Tuning a helical minibinder against a TRAM domain protein

The target is a TRAM domain-containing protein from Hyphomicrobiales, and the sequence used here may be a single domain of it.

Target sequence: MTFNNSPMIGEVIRLTPNGAVIRPEGLATNRGNFAHNSCFLHGKAEVGAVVEFTPYRTPNRRHLALNVRVLTVEQVEARRCLG

The binding site is built largely from strands, with neighboring loops and a short helix. It offers aromatic and aliphatic side chains, interspersed with polar groups and arginines. The binder is an 85-residue minibinder with three helices.

Starting binder sequence: SRSSSASFRKLKRMFSELKEAFAALKRAGSGAKNRKLEEAIGKLEEKLEKLDEDDAEGMQEIMIQIIDLLEEIAEAMEGDEDDDD

All the structures and outcomes described here are computed, and none has been measured in an experiment.

At the start, the binder's first helix uses Lys10, Met14 and Glu17 to meet target His36 and Ser38. On its third helix, Gln60 rests against target Phe3, Ile64 against target Tyr56 and Leu66, and Ile67 against target Phe34, His36 and Leu64. Further along, binder Asp68, Glu71 and Glu75 gather around target Arg62. Each mutant is compared with the parent sequence, meaning the best design so far, and mutations are always in the binder.

The first mutant combines Q60Y and M63N, and it scores below the parent sequence. In the parent, these third-helix residues lie against target Phe3 and graze target Leu66, respectively. The mutant cannot be placed reliably on the target, so neither the bulkier tyrosine nor the shorter, polar asparagine can be singled out. Both are discarded.

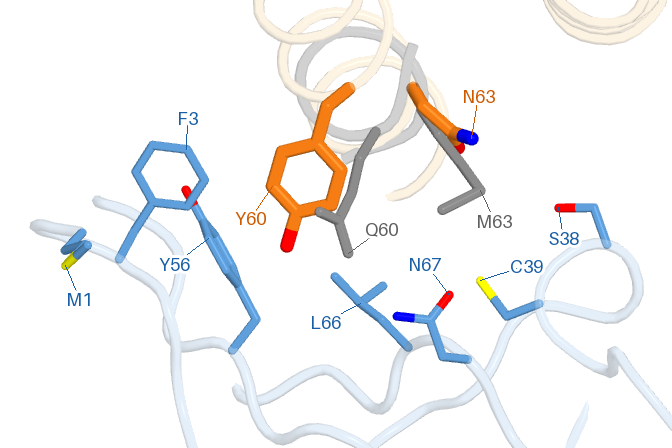
Q60Y and M63N near target Phe3, Ser38 and Leu66, with old side chains in gray, new ones in orange and target residues in blue. Dashes in these pictures mark polar contacts in a single prediction; the description keeps to bonds found in a majority of the models.

M63K with E78Q ranks higher than the parent sequence. Where methionine only brushed target Leu66, lysine lies along target Ser38 and donates a hydrogen bond to its backbone, while binder Lys10 loses its own bond to that backbone. Position 78 has no lasting contact before or after. Lysine's reach and polar tip are the likelier source of the gain, and both mutations are carried forward.

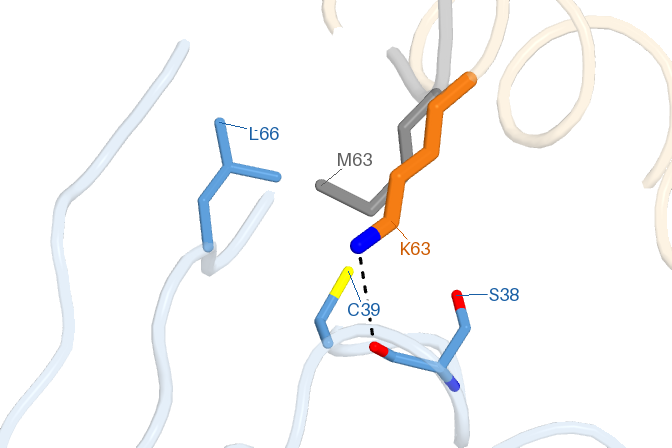
M63K beside target Ser38, Cys39 and Leu66.

Adding E45Q and I67M is predicted to stabilize the complex. Position 45, on the second helix, stays clear of the target. Met67 keeps the isoleucine's contacts with target Phe34, His36 and Leu64 and extends to Ala35, Cys39 and Leu66, suggesting that a flexible, unbranched chain fills this mostly nonpolar patch better. Binder Glu17 and Leu70 also pick up target Asn18, while Lys63 trades its backbone bond for another hydrogen bond to target Ser38. This mutant becomes the parent sequence.

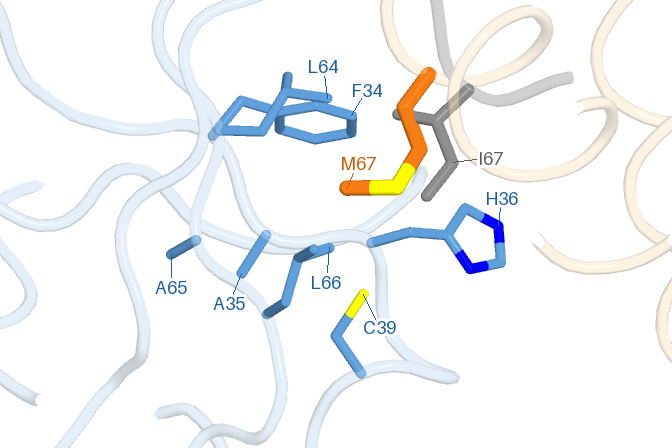
I67M among target Phe34, Ala35, His36, Cys39, Leu64 and Leu66.

A mutant carrying M14G and E75Q scores far below the parent, and no dependable bound structure emerges. Glycine removes the side chain that leaned on target His36 and may loosen the first helix. Glutamine removes the charge that paired with target Arg62. Their separate effects are unknown, and neither is kept.

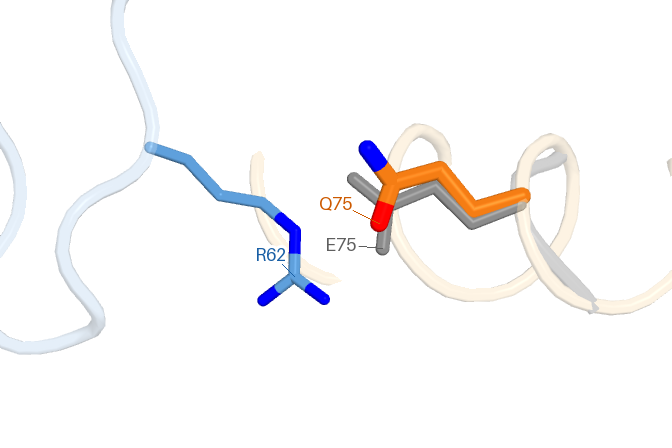
E75Q near target Arg62, with the mutant laid onto the parent's pose.

K63N, D68H and D84Y together rank lower. Asn63 does not retain the lysine's hydrogen bond to target Ser38, probably because it is too short. Asp68 had hydrogen bonds to target Thr58 and Asn60 and a salt bridge to Arg62, whereas histidine merely rests against the latter two. Position 84, in the binder's tail, remains unengaged. The lost polar contacts plausibly explain the decline, and the parent stands.

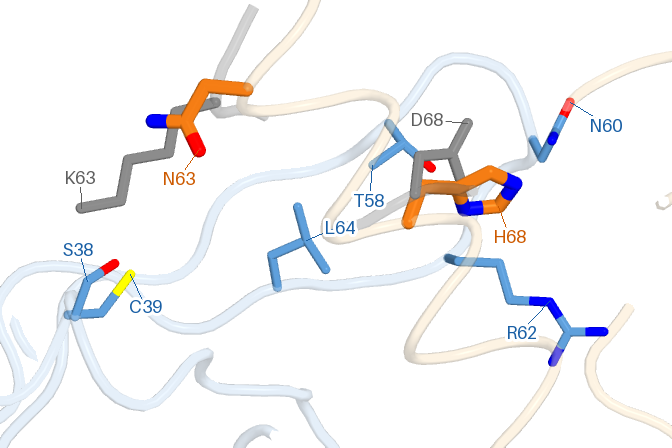
D68H and K63N with target Ser38, Thr58, Asn60 and Arg62.

The pair E17N and E57K is predicted to destabilize the complex. Binder Glu17 hydrogen-bonds to both Asn18 and His36 of the target, but the shorter asparagine holds only His36. Lys57 gives up a glancing contact with target Met1, and the bond from binder Lys63 to target Ser38 also disappears. Reach may matter at position 17, though the charge reversal at 57 could contribute. The pair is dropped.

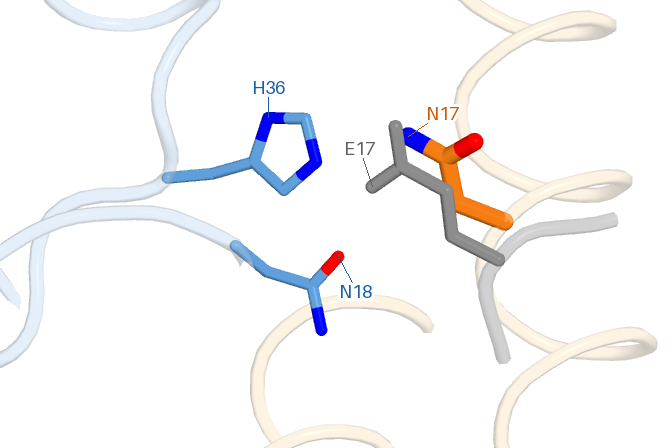
E17N facing target Asn18 and His36.

With E71A and D83A, the mutant ranks about level with the parent sequence. Alanine at 71 still touches target Phe34 and Arg62, as glutamate did, and tail position 83 touches nothing steadily in either form. Elsewhere, binder Gln78 gains target Arg14 while Lys63 and Met67 lose some contacts. The carboxylate at 71 seems dispensable in this setting, but the parent is retained.

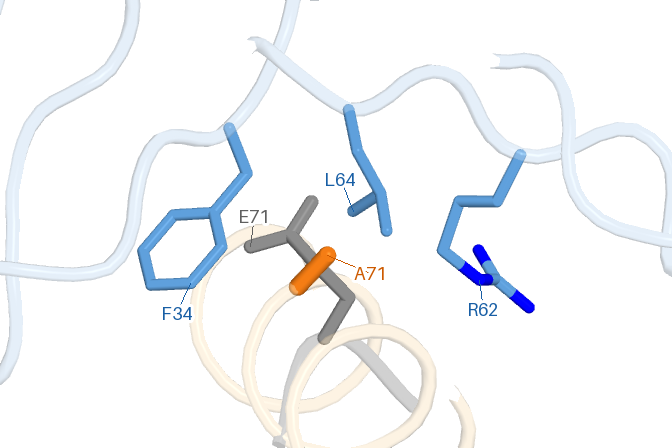
E71A next to target Phe34, Arg62 and Leu64.

Next come E17H, M67V and E75W, which together rank far lower. They replace the hydrogen bonds to target Asn18 and His36, the broad methionine contact and a salt bridge to target Arg62 with uncertain alternatives, since the model finds no convincing binding mode. Valine is probably too short for the space methionine fills, but any of these mutations could be responsible. None is retained.

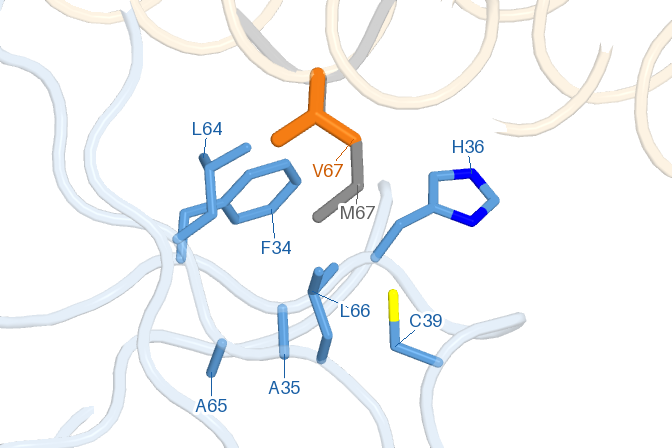
M67V near target Phe34, His36, Cys39 and Leu66, with the mutant superimposed on the parent's pose.

Combining L70A with E72D gives a mutant that scores far below the parent. Both shorten third-helix side chains: Leu70 sat against target Asn18, and Glu72 formed a salt bridge with target Arg62. Aspartate keeps the charge but has less reach and is less favorable in a helix. With the mutant's placement uncertain, the cause stays open, and the parent is unchanged.

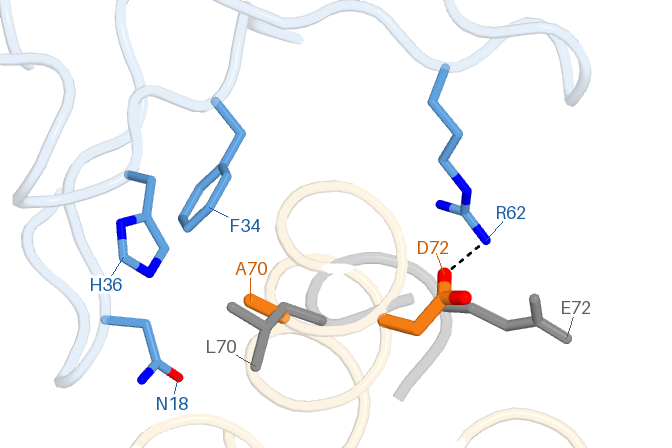
L70A and E72D with target Asn18, Phe34, His36 and Arg62.

M14L, E71M and D84E are predicted to destabilize the complex. Leu14 preserves the contact with target His36, Met71 adds target Leu64 to Phe34 and Arg62, and Glu84 just skims target Arg14. However, binder Met67 loses target Phe34 and Ala35, and Lys63 loses its hydrogen bond. Similar losses accompanied E71A without a penalty, so the contacts do not readily explain this result. The mutant is set aside.

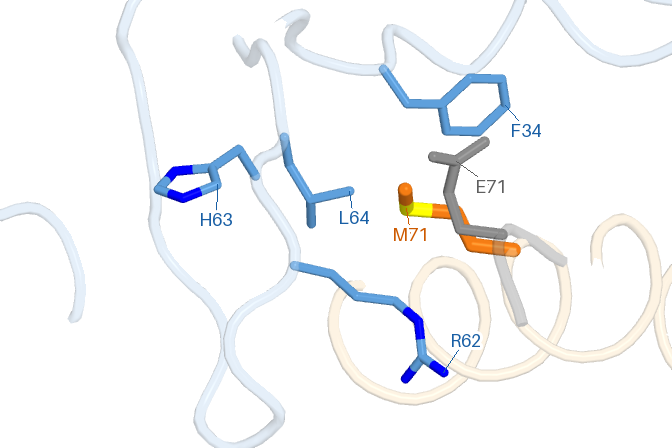
E71M alongside target Phe34, Arg62 and Leu64.

The L70E and E71T mutant ranks lower than the parent sequence. Glu70 hydrogen-bonds to target Asn18 and spreads onto Phe34 and His36, while Thr71 keeps the old contacts with target Phe34 and Arg62. Meanwhile, binder Glu17 loses its bond to target Asn18, and Lys63 its bond to target Ser38. The new glutamate may simply displace an existing partner while putting a charge beside an aromatic ring. Neither mutation goes forward.

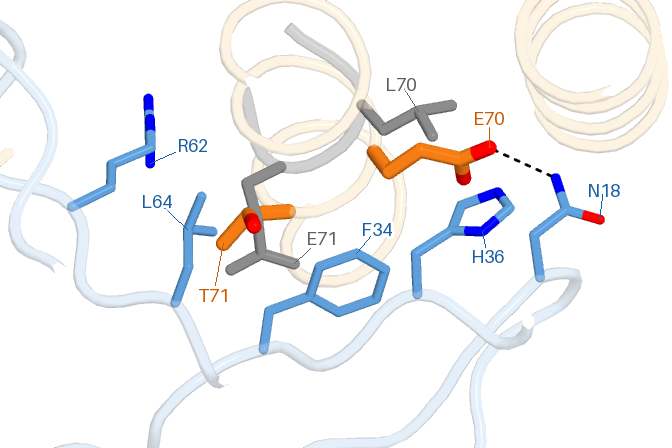
L70E and E71T against target Asn18, Phe34, His36 and Arg62.

A40S with D68E scores above the parent. Position 40, on the second helix, is away from the interface. Glu68 preserves the aspartate's hydrogen bonds to target Thr58 and Asn60, though it now lies against Arg62 without the salt bridge. Binder Gln60 and Ile64 gain contact with target Phe3. Glutamate may suit the helix better while still serving the same hydrogen-bond partners, although its effect is not isolated. Both mutations join the parent sequence.

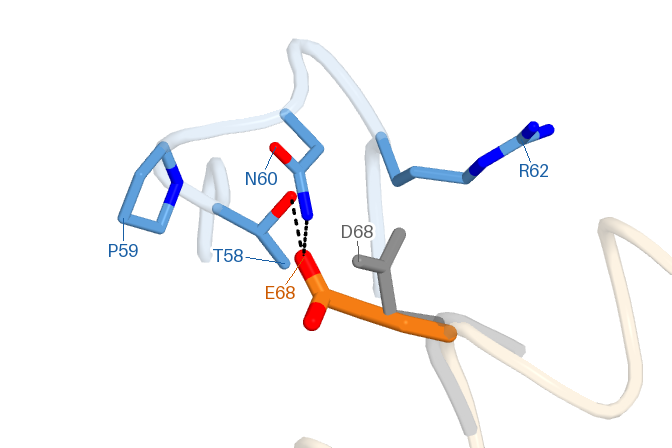
D68E with target Thr58, Asn60 and Arg62.

Introducing A21L, K33R and E75R is predicted to stabilize the complex. Leu21 on the first helix reaches target Pro17, which alanine did not, while position 33 stays out of contact. Arg75 abandons the salt bridge to target Arg62 and lies against target Arg31, despite their like charges. Binder Leu70 gains target Phe34, although the Phe3 contacts and the Lys63 hydrogen bond go. Added packing may outweigh the repulsion, and the salt bridge from 75 appears not to be essential. The whole set is carried forward.

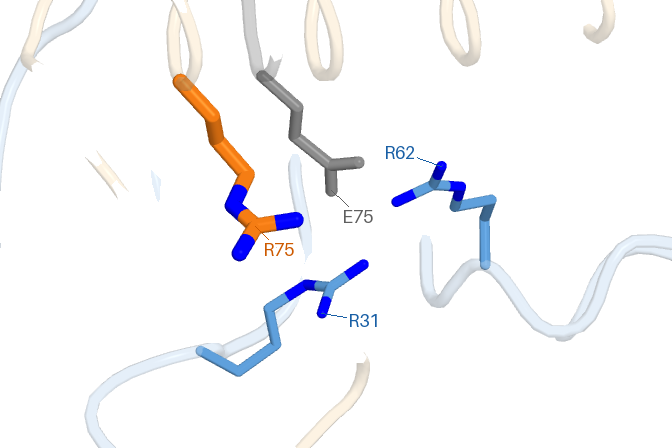
E75R near target Arg31 and Arg62.

S16A and E71G yield a mutant that ranks far lower and has no well-defined position on the target. Binder Ser16 made no steady contact, and Glu71 lay against target Phe34. Since alanine was tolerated at 71 earlier, a reasonable inference is that glycine weakens the third helix or removes the last bit of side-chain contact. The parent remains in place.

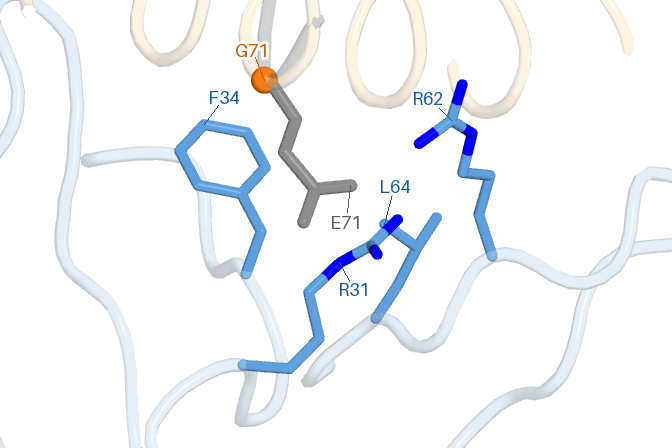
E71G near target Phe34 and Arg62, with the mutant overlaid on the parent's pose.

Changing the tail with D84W and D85E produces a mutant that scores far below the parent. Neither aspartate had a persistent target contact, yet the mutant cannot be docked with any certainty. The contacts offer no explanation, and both mutations are rejected.

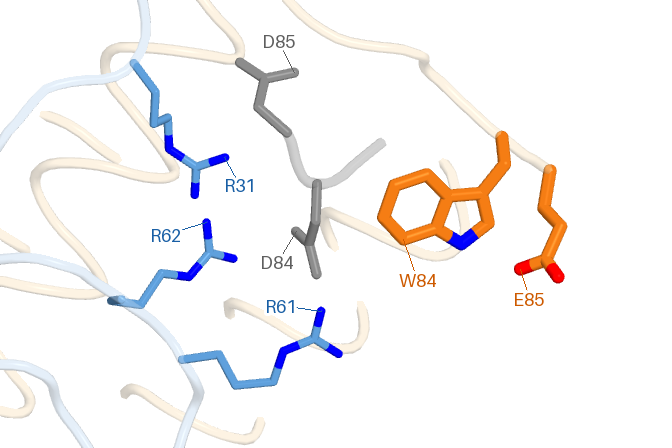
D84W and D85E near target Arg31, Arg61 and Arg62, with the mutant placed in the parent's pose.

Q60W plus E71Y leaves the ranking essentially unchanged. Gln60 had only grazed target Leu66, whereas tryptophan covers target Phe3, Tyr56 and Leu66. Tyr71 adds target Val21 to Phe34. In exchange, binder Met67 loses target Leu66, and Glu72 loses its salt bridge to target Arg62. The gains and losses may cancel, and the parent sequence stays.

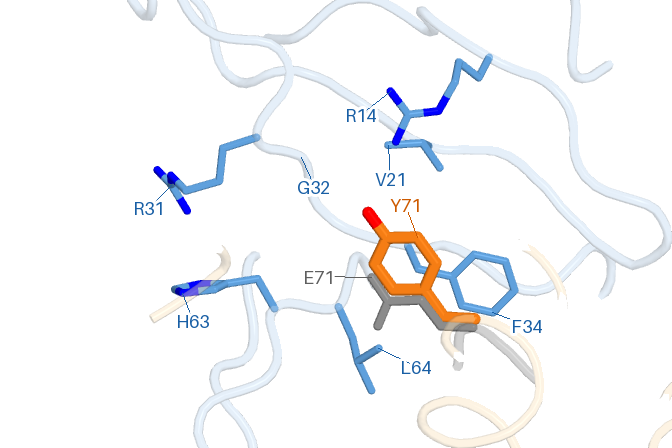
E71Y beside target Val21 and Phe34.

The combination of K10L, I64L and A74D ranks higher. Leu10 settles against target Ser38, where the lysine no longer had a contact. Binder Leu64 keeps target Tyr56 and exchanges target Thr58 and Leu64 for Leu66. Asp74 retains the alanine's contact with target Thr16 and adds a salt bridge to Arg14. Binder Lys63 regains its hydrogen bond and Glu71 pairs with target Arg62, although Leu21 leaves target Pro17 and Glu17 now touches target Asn18 without bonding. The new charge pairs are a plausible benefit, but no one mutation can claim the credit. This becomes the parent sequence.

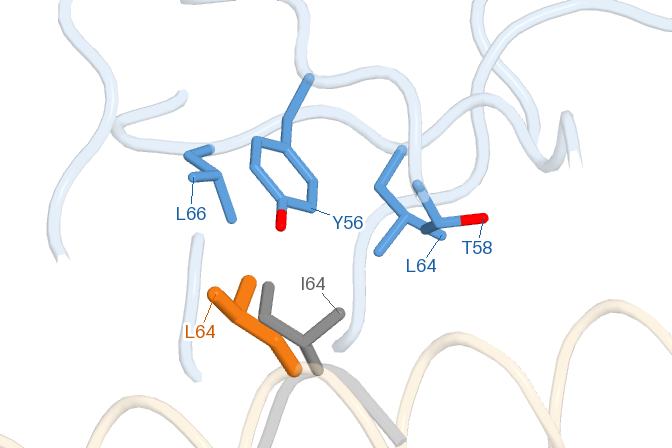
Binder mutation I64L among target Tyr56, Thr58, Leu64 and Leu66.

Together, E68L, L70A and E71Q score far below the parent, leaving no trustworthy model of the complex. Leucine cannot make Glu68's hydrogen bonds to target Thr58 and Asn60. Alanine shrinks the side chain that covered target Asn18 and Phe34, and glutamine cannot form Glu71's salt bridges to target Arg31 and Arg62. Both mutants containing L70A have fared very poorly, though it was never tested alone. These mutations are discarded.

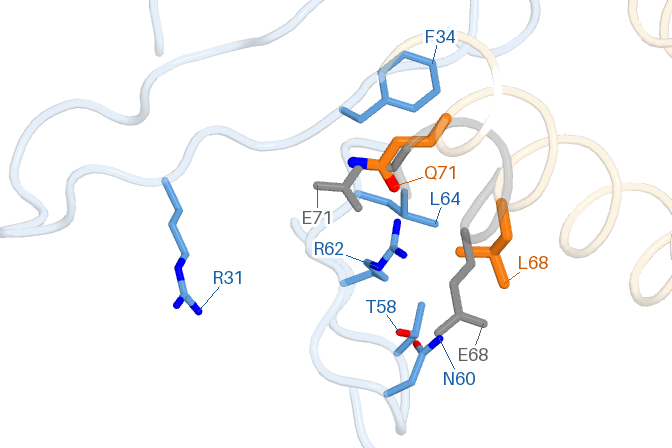
E68L and E71Q near target Arg31, Thr58, Asn60 and Arg62, with the mutant laid over the parent's pose.

E17Q with E57D scores about the same as the parent sequence. Glutamine reproduces the glutamate's contact with target Asn18 and its hydrogen bond to His36, while Asp57 adds only a faint touch on target Met1. Length and hydrogen bonding therefore seem more important than charge at position 17. The parent is kept.

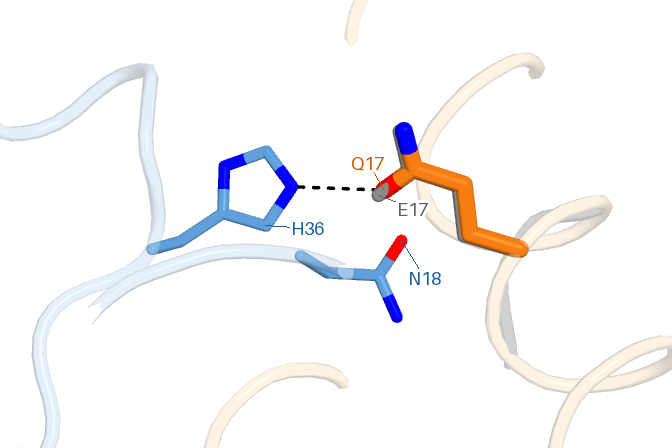
E17Q with target Asn18 and His36.

The best design is the one that gained K10L, I64L and A74D, on top of A21L, K33R, A40S, E45Q, M63K, I67M, D68E, E75R and E78Q. It ranks far higher than the starting design, and its interface is predicted with confidence.

Final binder sequence: SRSSSASFRLLKRMFSELKELFAALKRAGSGARNRKLEESIGKLQEKLEKLDEDDAEGMQEIKLQIMELLEEIDRAMQGDEDDDD

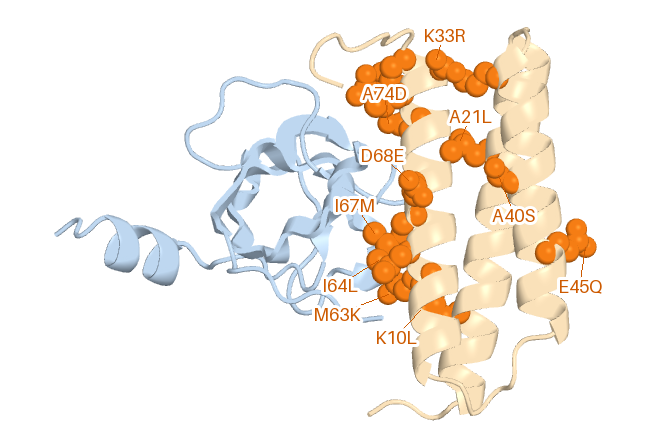
The final complex, with the target in pale blue, the binder in pale orange and side chains that differ from the start as orange spheres.

For this target, the predictions favor a third helix with a nonpolar center and polar flanks, though every lesson comes from mutations made in groups. The center has a long, flexible methionine at binder position 67 over target Phe34, His36 and their neighbors, with leucines at 64 and 70 on either side. On the flanks, the favored residues are lysine at 63 to reach target Ser38, glutamate at 68 for target Thr58 and Asn60, and aspartate at 74 for target Arg14. Glu71 and Glu72 face target Arg62, although 71 tolerates alanine or tyrosine in some settings and nearby 75 need not be acidic. The first helix supports this with Leu10 against target Ser38, and with Met14 and a glutamate or glutamine at 17 against target His36.

The predictions argue against glycine at helical interface positions, shorter side chains at 17, 63, 67 and 70, and replacements at 68 that give up its hydrogen bonds. They also suggest care with the acidic tail, which meets target Arg31 in the final model. Extra contacts alone do not promise a better design, since they can come at the expense of those their neighbors already make.